# Designing a nanobody against a cold shock protein

The target is a CspA-family cold shock protein from Corynebacterium otitidis.

Target sequence: MPRGKVKWYDADKGFGFASNPGFEDVYIGKQVLPEGVDELFPGQRVEFDFASGRRGPQALRLAVLDKPRTPHHKHSPEELNSMIEDVVRLLEGGVQSQLRNGRFPGRKEGEQVAEILRAIAAELDR

Starting nanobody, numbered sequentially like the target: QVQLAESGGGLVQAGGSLRLSCAASGRTSSLYAMGWFRQAPGKERDFVAGIDVDDGSTYYADSVKGRFTITRDNYKNTLYLQMDSLKPEDTAVYYCKGYVYDDETGSFSSVWGQGTLVTVSS

Here is the predicted structure of the unmutated complex.
């Protein structure tokens, strides 16, 4: 079965195209998407059968070859723990001491801490 | 559940530049790709640019290659579209799209932001 990559797919229009190396692009209609596949991203690897249609080759069947194996963490457990250790030091050593003295941290310090906190939250919230 | 919020739209003169942002929140670990689409008045919504979250590969519509750059901030879960050398035909509502994989069901789906208007005057 031929293999190619999704060039584009528009779920609202219900169609798109996949490349077929060395040959014409292949039309992908909504009806050929496998169960559970409501959307395709440009660059996804696909395998298909096709037949000649009025406007060129049309897919008869389609399978997505590469599936995200897991929701990917951007950081290893060790890296995430290190980030947590860093933010705890920044909070205890800088931010909290300033707040106890009636002051807010400066913009640069606040932005640095907030950025780390958001990254930690994103890794923990799946 | 993933939520997307675009910002950065506005009025700009032809030849100018603008940077759009799209903040992702919720179960952002389910996003495996993100992209920008646009819808000009009276036209259908068209692909502009996309990025694979895992390997960083980028994809562009021919009409914007060399002028637009898609990037993503790993820490902020924020997608950007840098738009340079803007033309009146770039006038559209720009939408952020998130591509979602649900590893429990094996399903592929998507979510959209609400859109941000970009107007390019001549």
């Amino acid at each position: 079965m031929p293999r190619g990559k999704v060039k584009w797919y528009d779920a609202d229009k219900g169609f798109g195209f996949a490349s077929n190396p060395g040959f014409e692009d292949v039309y992908i209609g909504k009806q050929v998407l496998p169960e559970g596949v409501d959307e395709l991203f440009p660059g996804q690897r696909v395998e298909f059968d096709f037949a000649s249609g009025r406007r060129g080759p049309q897919a008869l069947r389609l399978a997505v070859l590469d599936k995200p194996r897991t929701p990917h963490h951007k950081h290893s457990p060790e890296e995430l723990n290190s980030m947590i250790e860093d933010v705890v030091r920044l909070l205890e050593g800088g931010v909290q001491s300033q707040l106890r003295n009636g002051r807010f941290p400066g913009r640069k310090e606040g932005e640095q801490v907030a950025e780390i906190l958001r990254a930690i939250a994103a890794e923990l919230d799946r | 559940q993933v939520q997307l919020a675009e910002s950065g739209g506005g009025l700009v003169q032809a030849g100018g530049s603008l940077r759009l942002s799209c903040a992702a929140s919720g179960r952002t670990s389910s996003l495996y790709a993100m992209g920008w689409f646009r819808q000009a008045p009276g036209k259908e919504r068209d692909f502009v640019a996309g990025i694979d979250v895992d390997d960083g590969s980028t994809y562009y519509a021919d009409s914007v290659k060399g002028r637009f750059t898609i990037t993503r901030d790993n820490y902020k879960n924020t997608l950007y579209l840098q738009m340079d050398s803007l033309k009146p035909e770039d006038t559209a509502v720009y939408y952020c799209k998130g591509y979602v994989y649900d590893d429990e069901t094996g399903s592929f789906s998507s979510v959209w932001g609400q859109g941000t208007l970009v107007t390019v005057s001549s």

Every structure and every effect on binding described here comes from computation, not experiment.

## Around the target's E39 and P68

The first mutant combined D54Y and S110N. The binder's D54 lay against the target's H72, and S110 hydrogen-bonded to the target's E39. The thing to know about this pair is that it weakened the predicted interaction. No reliable binding geometry emerged, leaving the cause open.

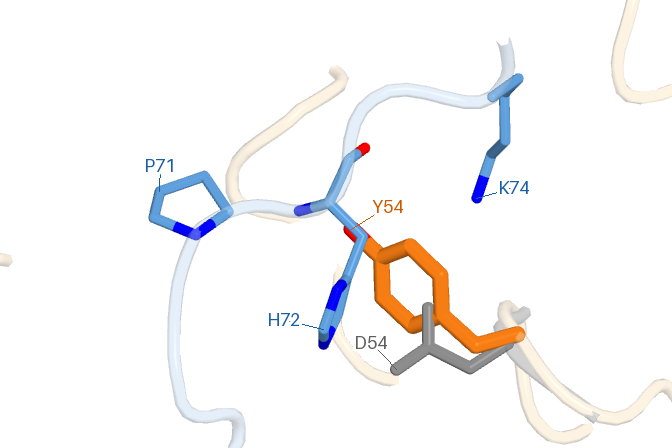
D54Y overlaid on the earlier pose near target P71, H72 and K74, with the old side chain gray, the new one orange and target residues blue. Only one of the repeated predictions is pictured each time, with dashes for its possible hydrogen bonds; the text counts only contacts that most of the models share.

Next came S29F and F108Y. S29 grazed the target's H72 and R126, while F108 rested on V37 and P68 and made backbone hydrogen bonds with G36, D38 and E39. The prediction flagged a possible affinity loss. With the placement uncertain, neither substitution could be singled out.

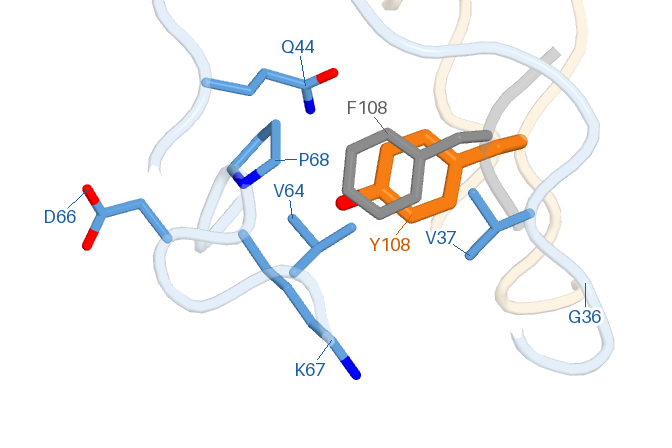
F108Y overlaid on the earlier pose near target V37, Q44 and P68.

Y101M and S107M replaced a ring lying on the target's P68 and a serine brushing G36. Against the starting design, this mutant likely lost on binding. The model could not settle where it sat, so the methionines' contacts were unknown.

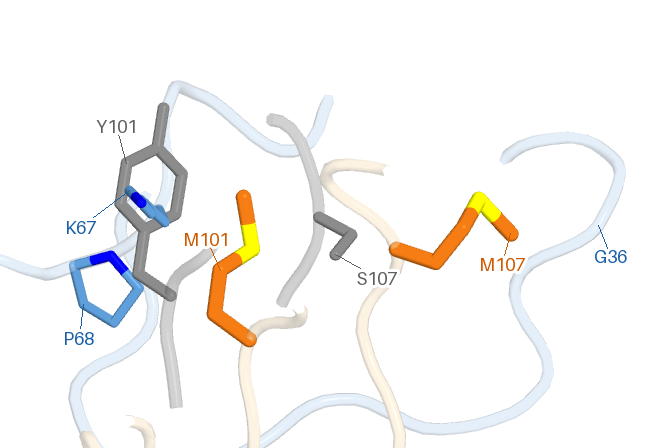
Y101M and S107M with target G36, K67 and P68.

## The target's F41 and its surroundings

D52E and Y99T changed an aspartate that just reached the target's F41 and a tyrosine nestled against E39, L40 and F41. So edited, the binder was expected to bind less strongly. There was no trustworthy complex to explain why.

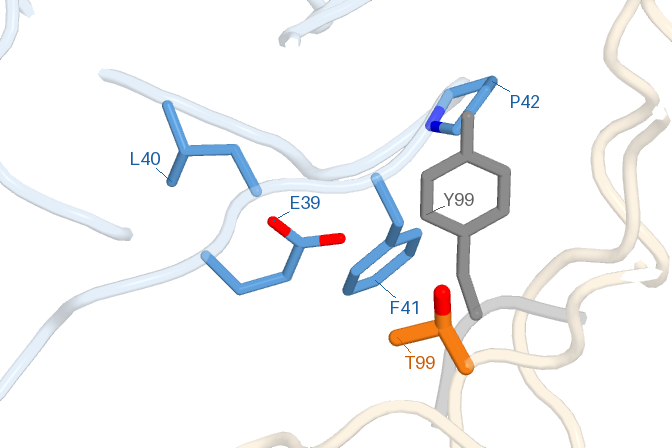
Y99T with target E39, L40, F41 and P42.

Y101L and F108P removed two rings that touched the target's P68. The modelled interaction lost strength, and the pose was unresolved. Proline has no backbone NH, which might have disturbed the hydrogen bonds at binder position 108.

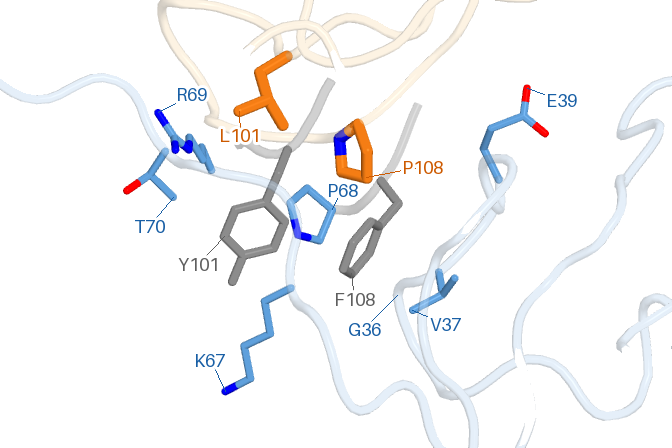
F108P and Y101L with target G36, V37, E39 and P68.

Y32R, Y59F and Y99T replaced three tyrosines around the target's F41. Y32 also touched P68, Y59 reached P42 and G43, and Y99 met E39 and L40. The predicted effect was detrimental, with no dependable structure to apportion blame.

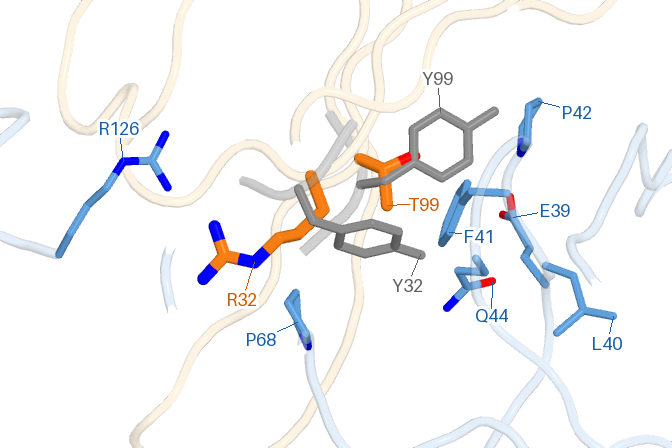
Y32R and Y99T with target E39, F41, P42 and P68.

Y32V, Y59K and Y101F altered the binder's contacts with the target's F41 and P68, its F41–G43 stretch, and P68, respectively. Together they weakened the computed interaction. Less aromatic cover over F41 is one possible reason, though the pose was too uncertain to tell.

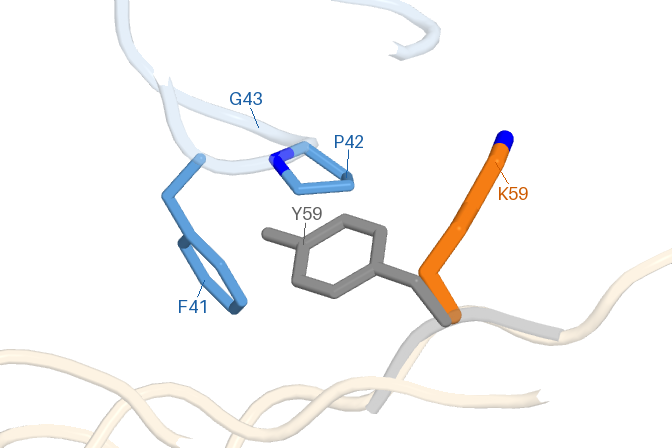
Y59K overlaid on the earlier pose near target F41, P42 and G43.

## CDR3 along the target's V37 and P68

D52P, S107A and F108Y changed light contacts with the target's F41 and G36, plus the residue resting on V37 and P68. The forecast was little or no change in affinity.

The binder shifted. Y108 touched the target's V37, E39, F41 and P68 and hydrogen-bonded to Q44, but lost the old backbone bonds. P52 and A107 remained marginal, and binder R45 gained a backbone hydrogen bond to target K13. Gains and losses may have cancelled, and the starting design stayed.

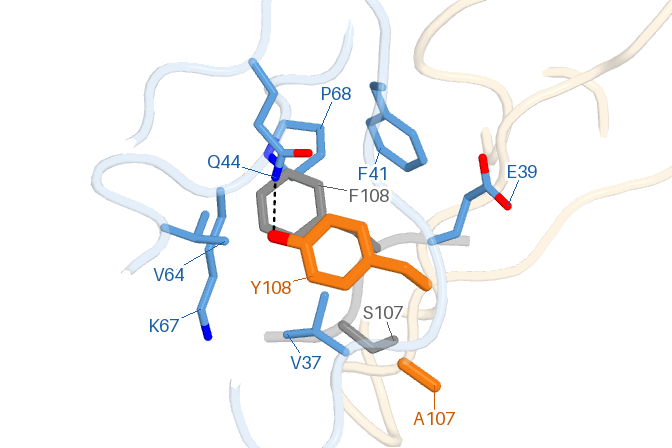
F108Y and S107A with target V37, E39, F41, Q44 and P68.

Another mutant joined D103S and E104L to F108Y. D103 sat against the target's P71, E104 had no lasting partner, and F108 lay on V37 and P68. It likely lost to the starting design on binding. No clear pose emerged, and having just appeared in a tie, F108Y was no obvious culprit.

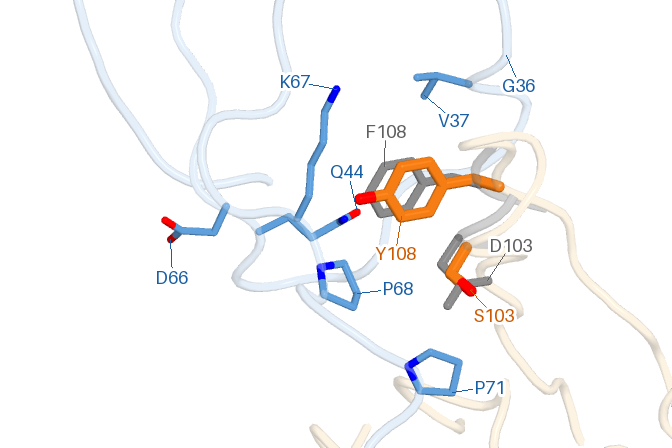
F108Y and D103S overlaid on the earlier pose near target V37, P68 and P71.

Y101F, F108G and S110D altered both CDR3 rings on the target's P68 and the serine bonded to E39. This binder was predicted to bind far less strongly and could not be placed reliably. Plausibly, glycine gave up a large nonpolar contact while aspartate brought a negative charge toward E39.

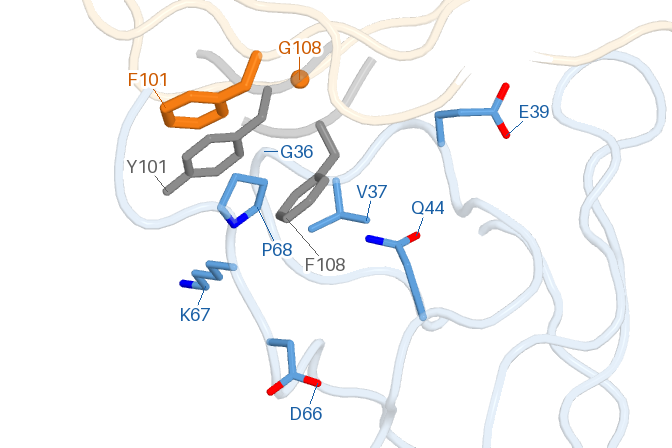
F108G and Y101F overlaid on the earlier pose near target V37, E39 and P68.

## CDR1 and CDR2 near the target's F41

T28F and A33L enlarged a threonine with no stable target contact and an alanine tucked against the target's F41. The modelled interaction lost strength. Leucine may have crowded F41, but no firm pose was available to check.

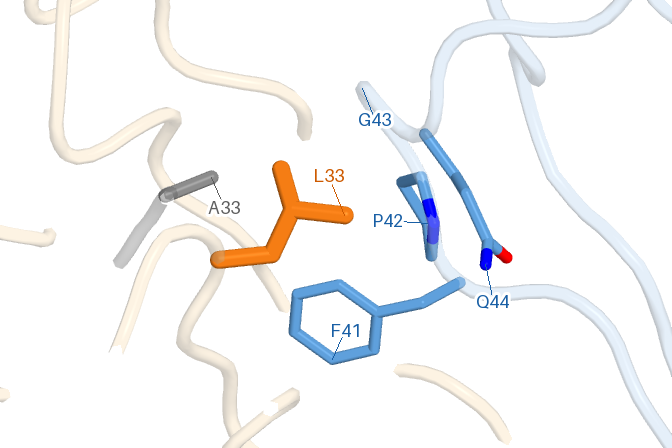
A33L with target F41, P42, G43 and Q44.

G26Y, D52V and V53W involved peripheral positions: G26 skimmed the target's D125, D52 skimmed F41, and V53 had no regular partner. The computed effect was roughly neutral. In a shifted pose, neither new ring found a steady contact, and V52 only brushed the target's P42 and G43, probably explaining the tie. None was kept.

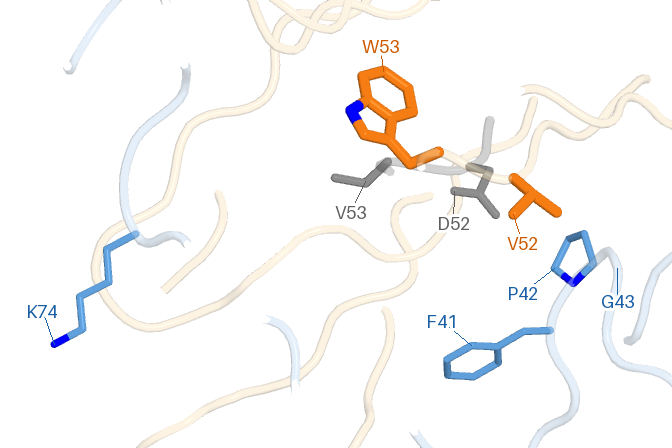
D52V and V53W with target F41, P42, G43 and K74.

## The target's D66–P71 loop and P42

Y32R, Y101E and D103N came next. Y32 had touched the target's F41 and P68, Y101 its P68, and D103 its P71. This trio strengthened the predicted interaction and became the best design so far.

The binder repositioned. R32 stayed on the target's F41 and formed a salt bridge with D66, though it neared the like-charged R69. E101 lay against P68 and R69 and hydrogen-bonded to R69's backbone, while N103 only grazed P71 and R126. Elsewhere, binder D55 paired with target K5, binder K65 approached the like-charged target K7, and binder F108 left P68. Polar partners may suit this charged loop, but Y32R had also appeared in a losing mutant, so credit belongs to the combination.

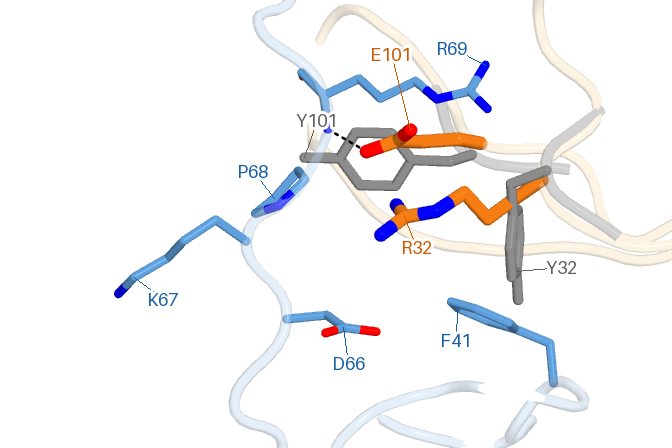
Y32R and Y101E with target F41, D66, P68 and R69, the old binder overlaid on the new pose.

On that background came D52N and S107K. D52 now brushed the target's P42 and G43, and S107 had no consistent contact. The prediction flagged a possible affinity gain, and both were carried forward.

N52 hydrogen-bonded to the backbone of target P42 and rested on G43, while K107 formed a salt bridge with target D38. Unlike aspartate, asparagine can donate a hydrogen bond to a backbone carbonyl, which may have helped. Binder R27 regained a backbone contact with target R126, but binder R32 lost its bridge to D66.

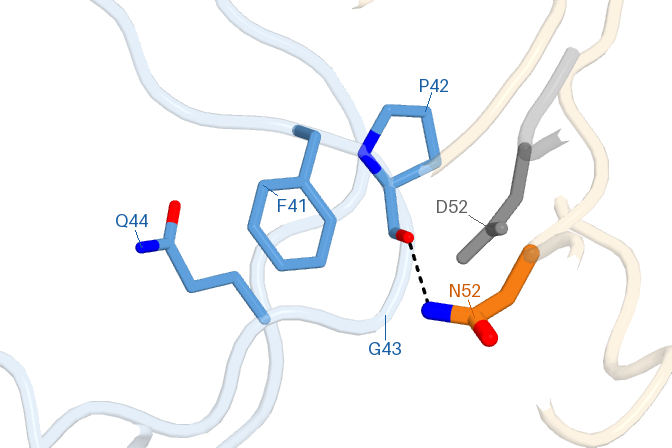
D52N with target F41, P42, G43 and Q44.

## Binder position 99 and its neighbours

D54E, Y99L and S109G followed. D54 now formed a salt bridge with the target's R69, Y99 lay along E39 through P42, and S109 had no steady partner. Against the best design so far, this mutant likely lost on binding by a wide margin.

E54 scarcely reached the target's R69, L99 kept only E39 and F41, and G109 stayed unengaged. Binder S29 also lost its backbone hydrogen bond to R69, although binder R45 gained contact with target D12. The loosened hold on R69 is a plausible cause, and glycine may have made CDR3 floppier.

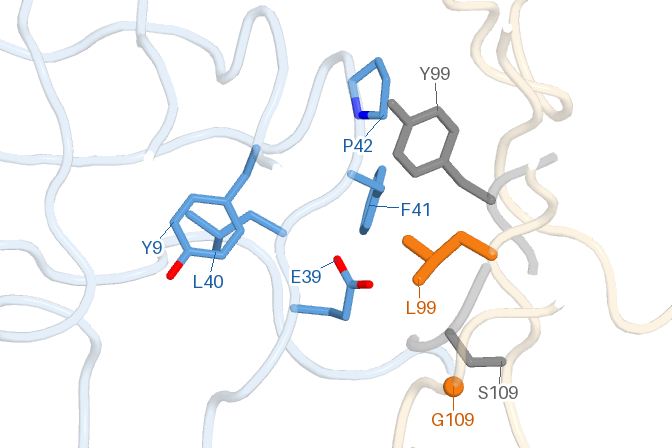
Y99L and S109G with target Y9, E39, L40, F41 and P42.

The next mutant combined Y59F, Y99T and F108W. Y59 touched the target's K7, P42 and G43, Y99 spanned E39 through P42, and F108 now touched only F41. It was expected to bind more strongly and became the best design so far.

W108 spread across the target's V37, E39, F41, Q44, V64 and P68, while T99 retained only F41. F59 added target K5, and binder D55 lost its bridge to that lysine. Y59F and Y99T had appeared together in a losing mutant, so perhaps the smaller threonine paid off here by making room for tryptophan.

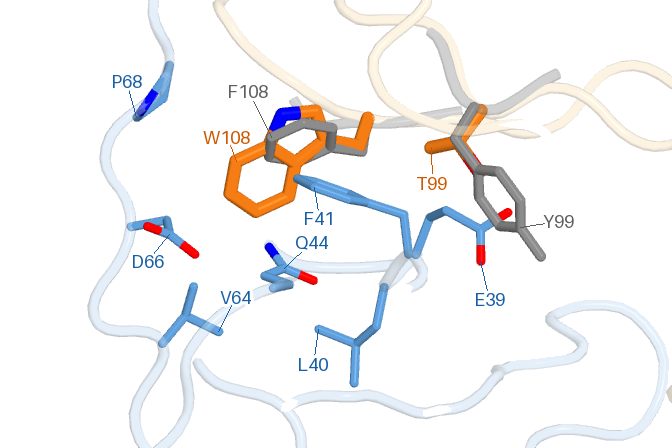
F108W and Y99T with target E39, F41, Q44, V64 and P68.

T99S, E104T and W108E then changed the threonine on the target's F41, a glutamate with no stable partner, and the broadly engaged tryptophan. The modelled interaction lost strength against the best design so far.

S99 still touched the target's F41, T104 grazed H72 and H73, and binder D55 recovered its bridge to K5. E108, however, reached only E39 and F41. Trading a broad ring for a negative charge beside E39 was probably costly.

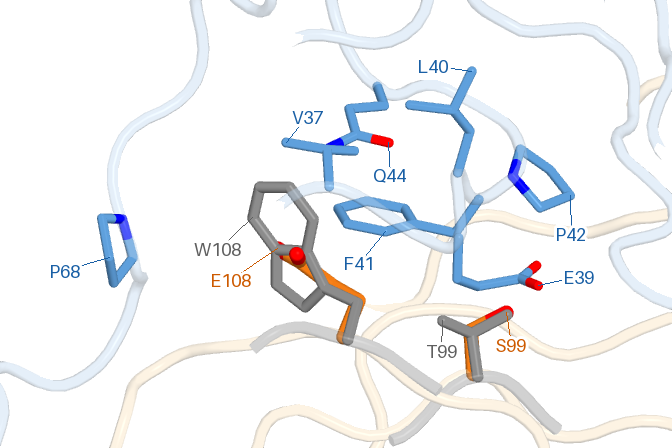
W108E and T99S with target V37, E39, F41, Q44 and P68.

## What this target wants

The best design overall carried Y32R, D52N, Y59F, Y99T, Y101E, D103N, S107K and F108W. It had a confidently modelled interface and was predicted to bind far better than the start.

Final sequence: QVQLAESGGGLVQAGGSLRLSCAASGRTSSLRAMGWFRQAPGKERDFVAGINVDDGSTFYADSVKGRFTITRDNYKNTLYLQMDSLKPEDTAVYYCKGTVEDNETGKWSSVWGQGTLVTVSS

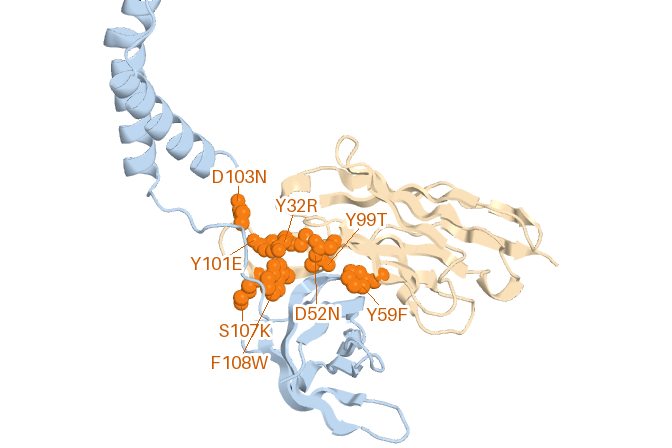
The final complex, target pale blue and binder pale orange, with side chains that differ from the start as orange spheres.

The predictions favor surrounding the target's F41 with binder R32, A33, T99 and W108: small side chains at 33 and 99, and a large aromatic at 108 that also reaches V37, V64 and P68. Along the target's P42 and G43, they favor a hydrogen-bond donor at binder 52 and a ring at 59.

Around that core, they favor polar partners. The target's R69 took a salt bridge from binder D54 and backbone hydrogen bonds involving S29, L31 and E101. Its E39 paired with binder K97 and S110. The unchanged framework matched charges too, with binder E44 and D46 meeting target K13, R45 meeting D10 and D12, and D62 meeting K7.

The predictions argue against glycine, proline or glutamate at binder 108, bulk at 33, and replacing D54 or S110, while rings at 26 and 53 found nothing to hold. Every substitution was tested in company, so these preferences are inferences from combinations.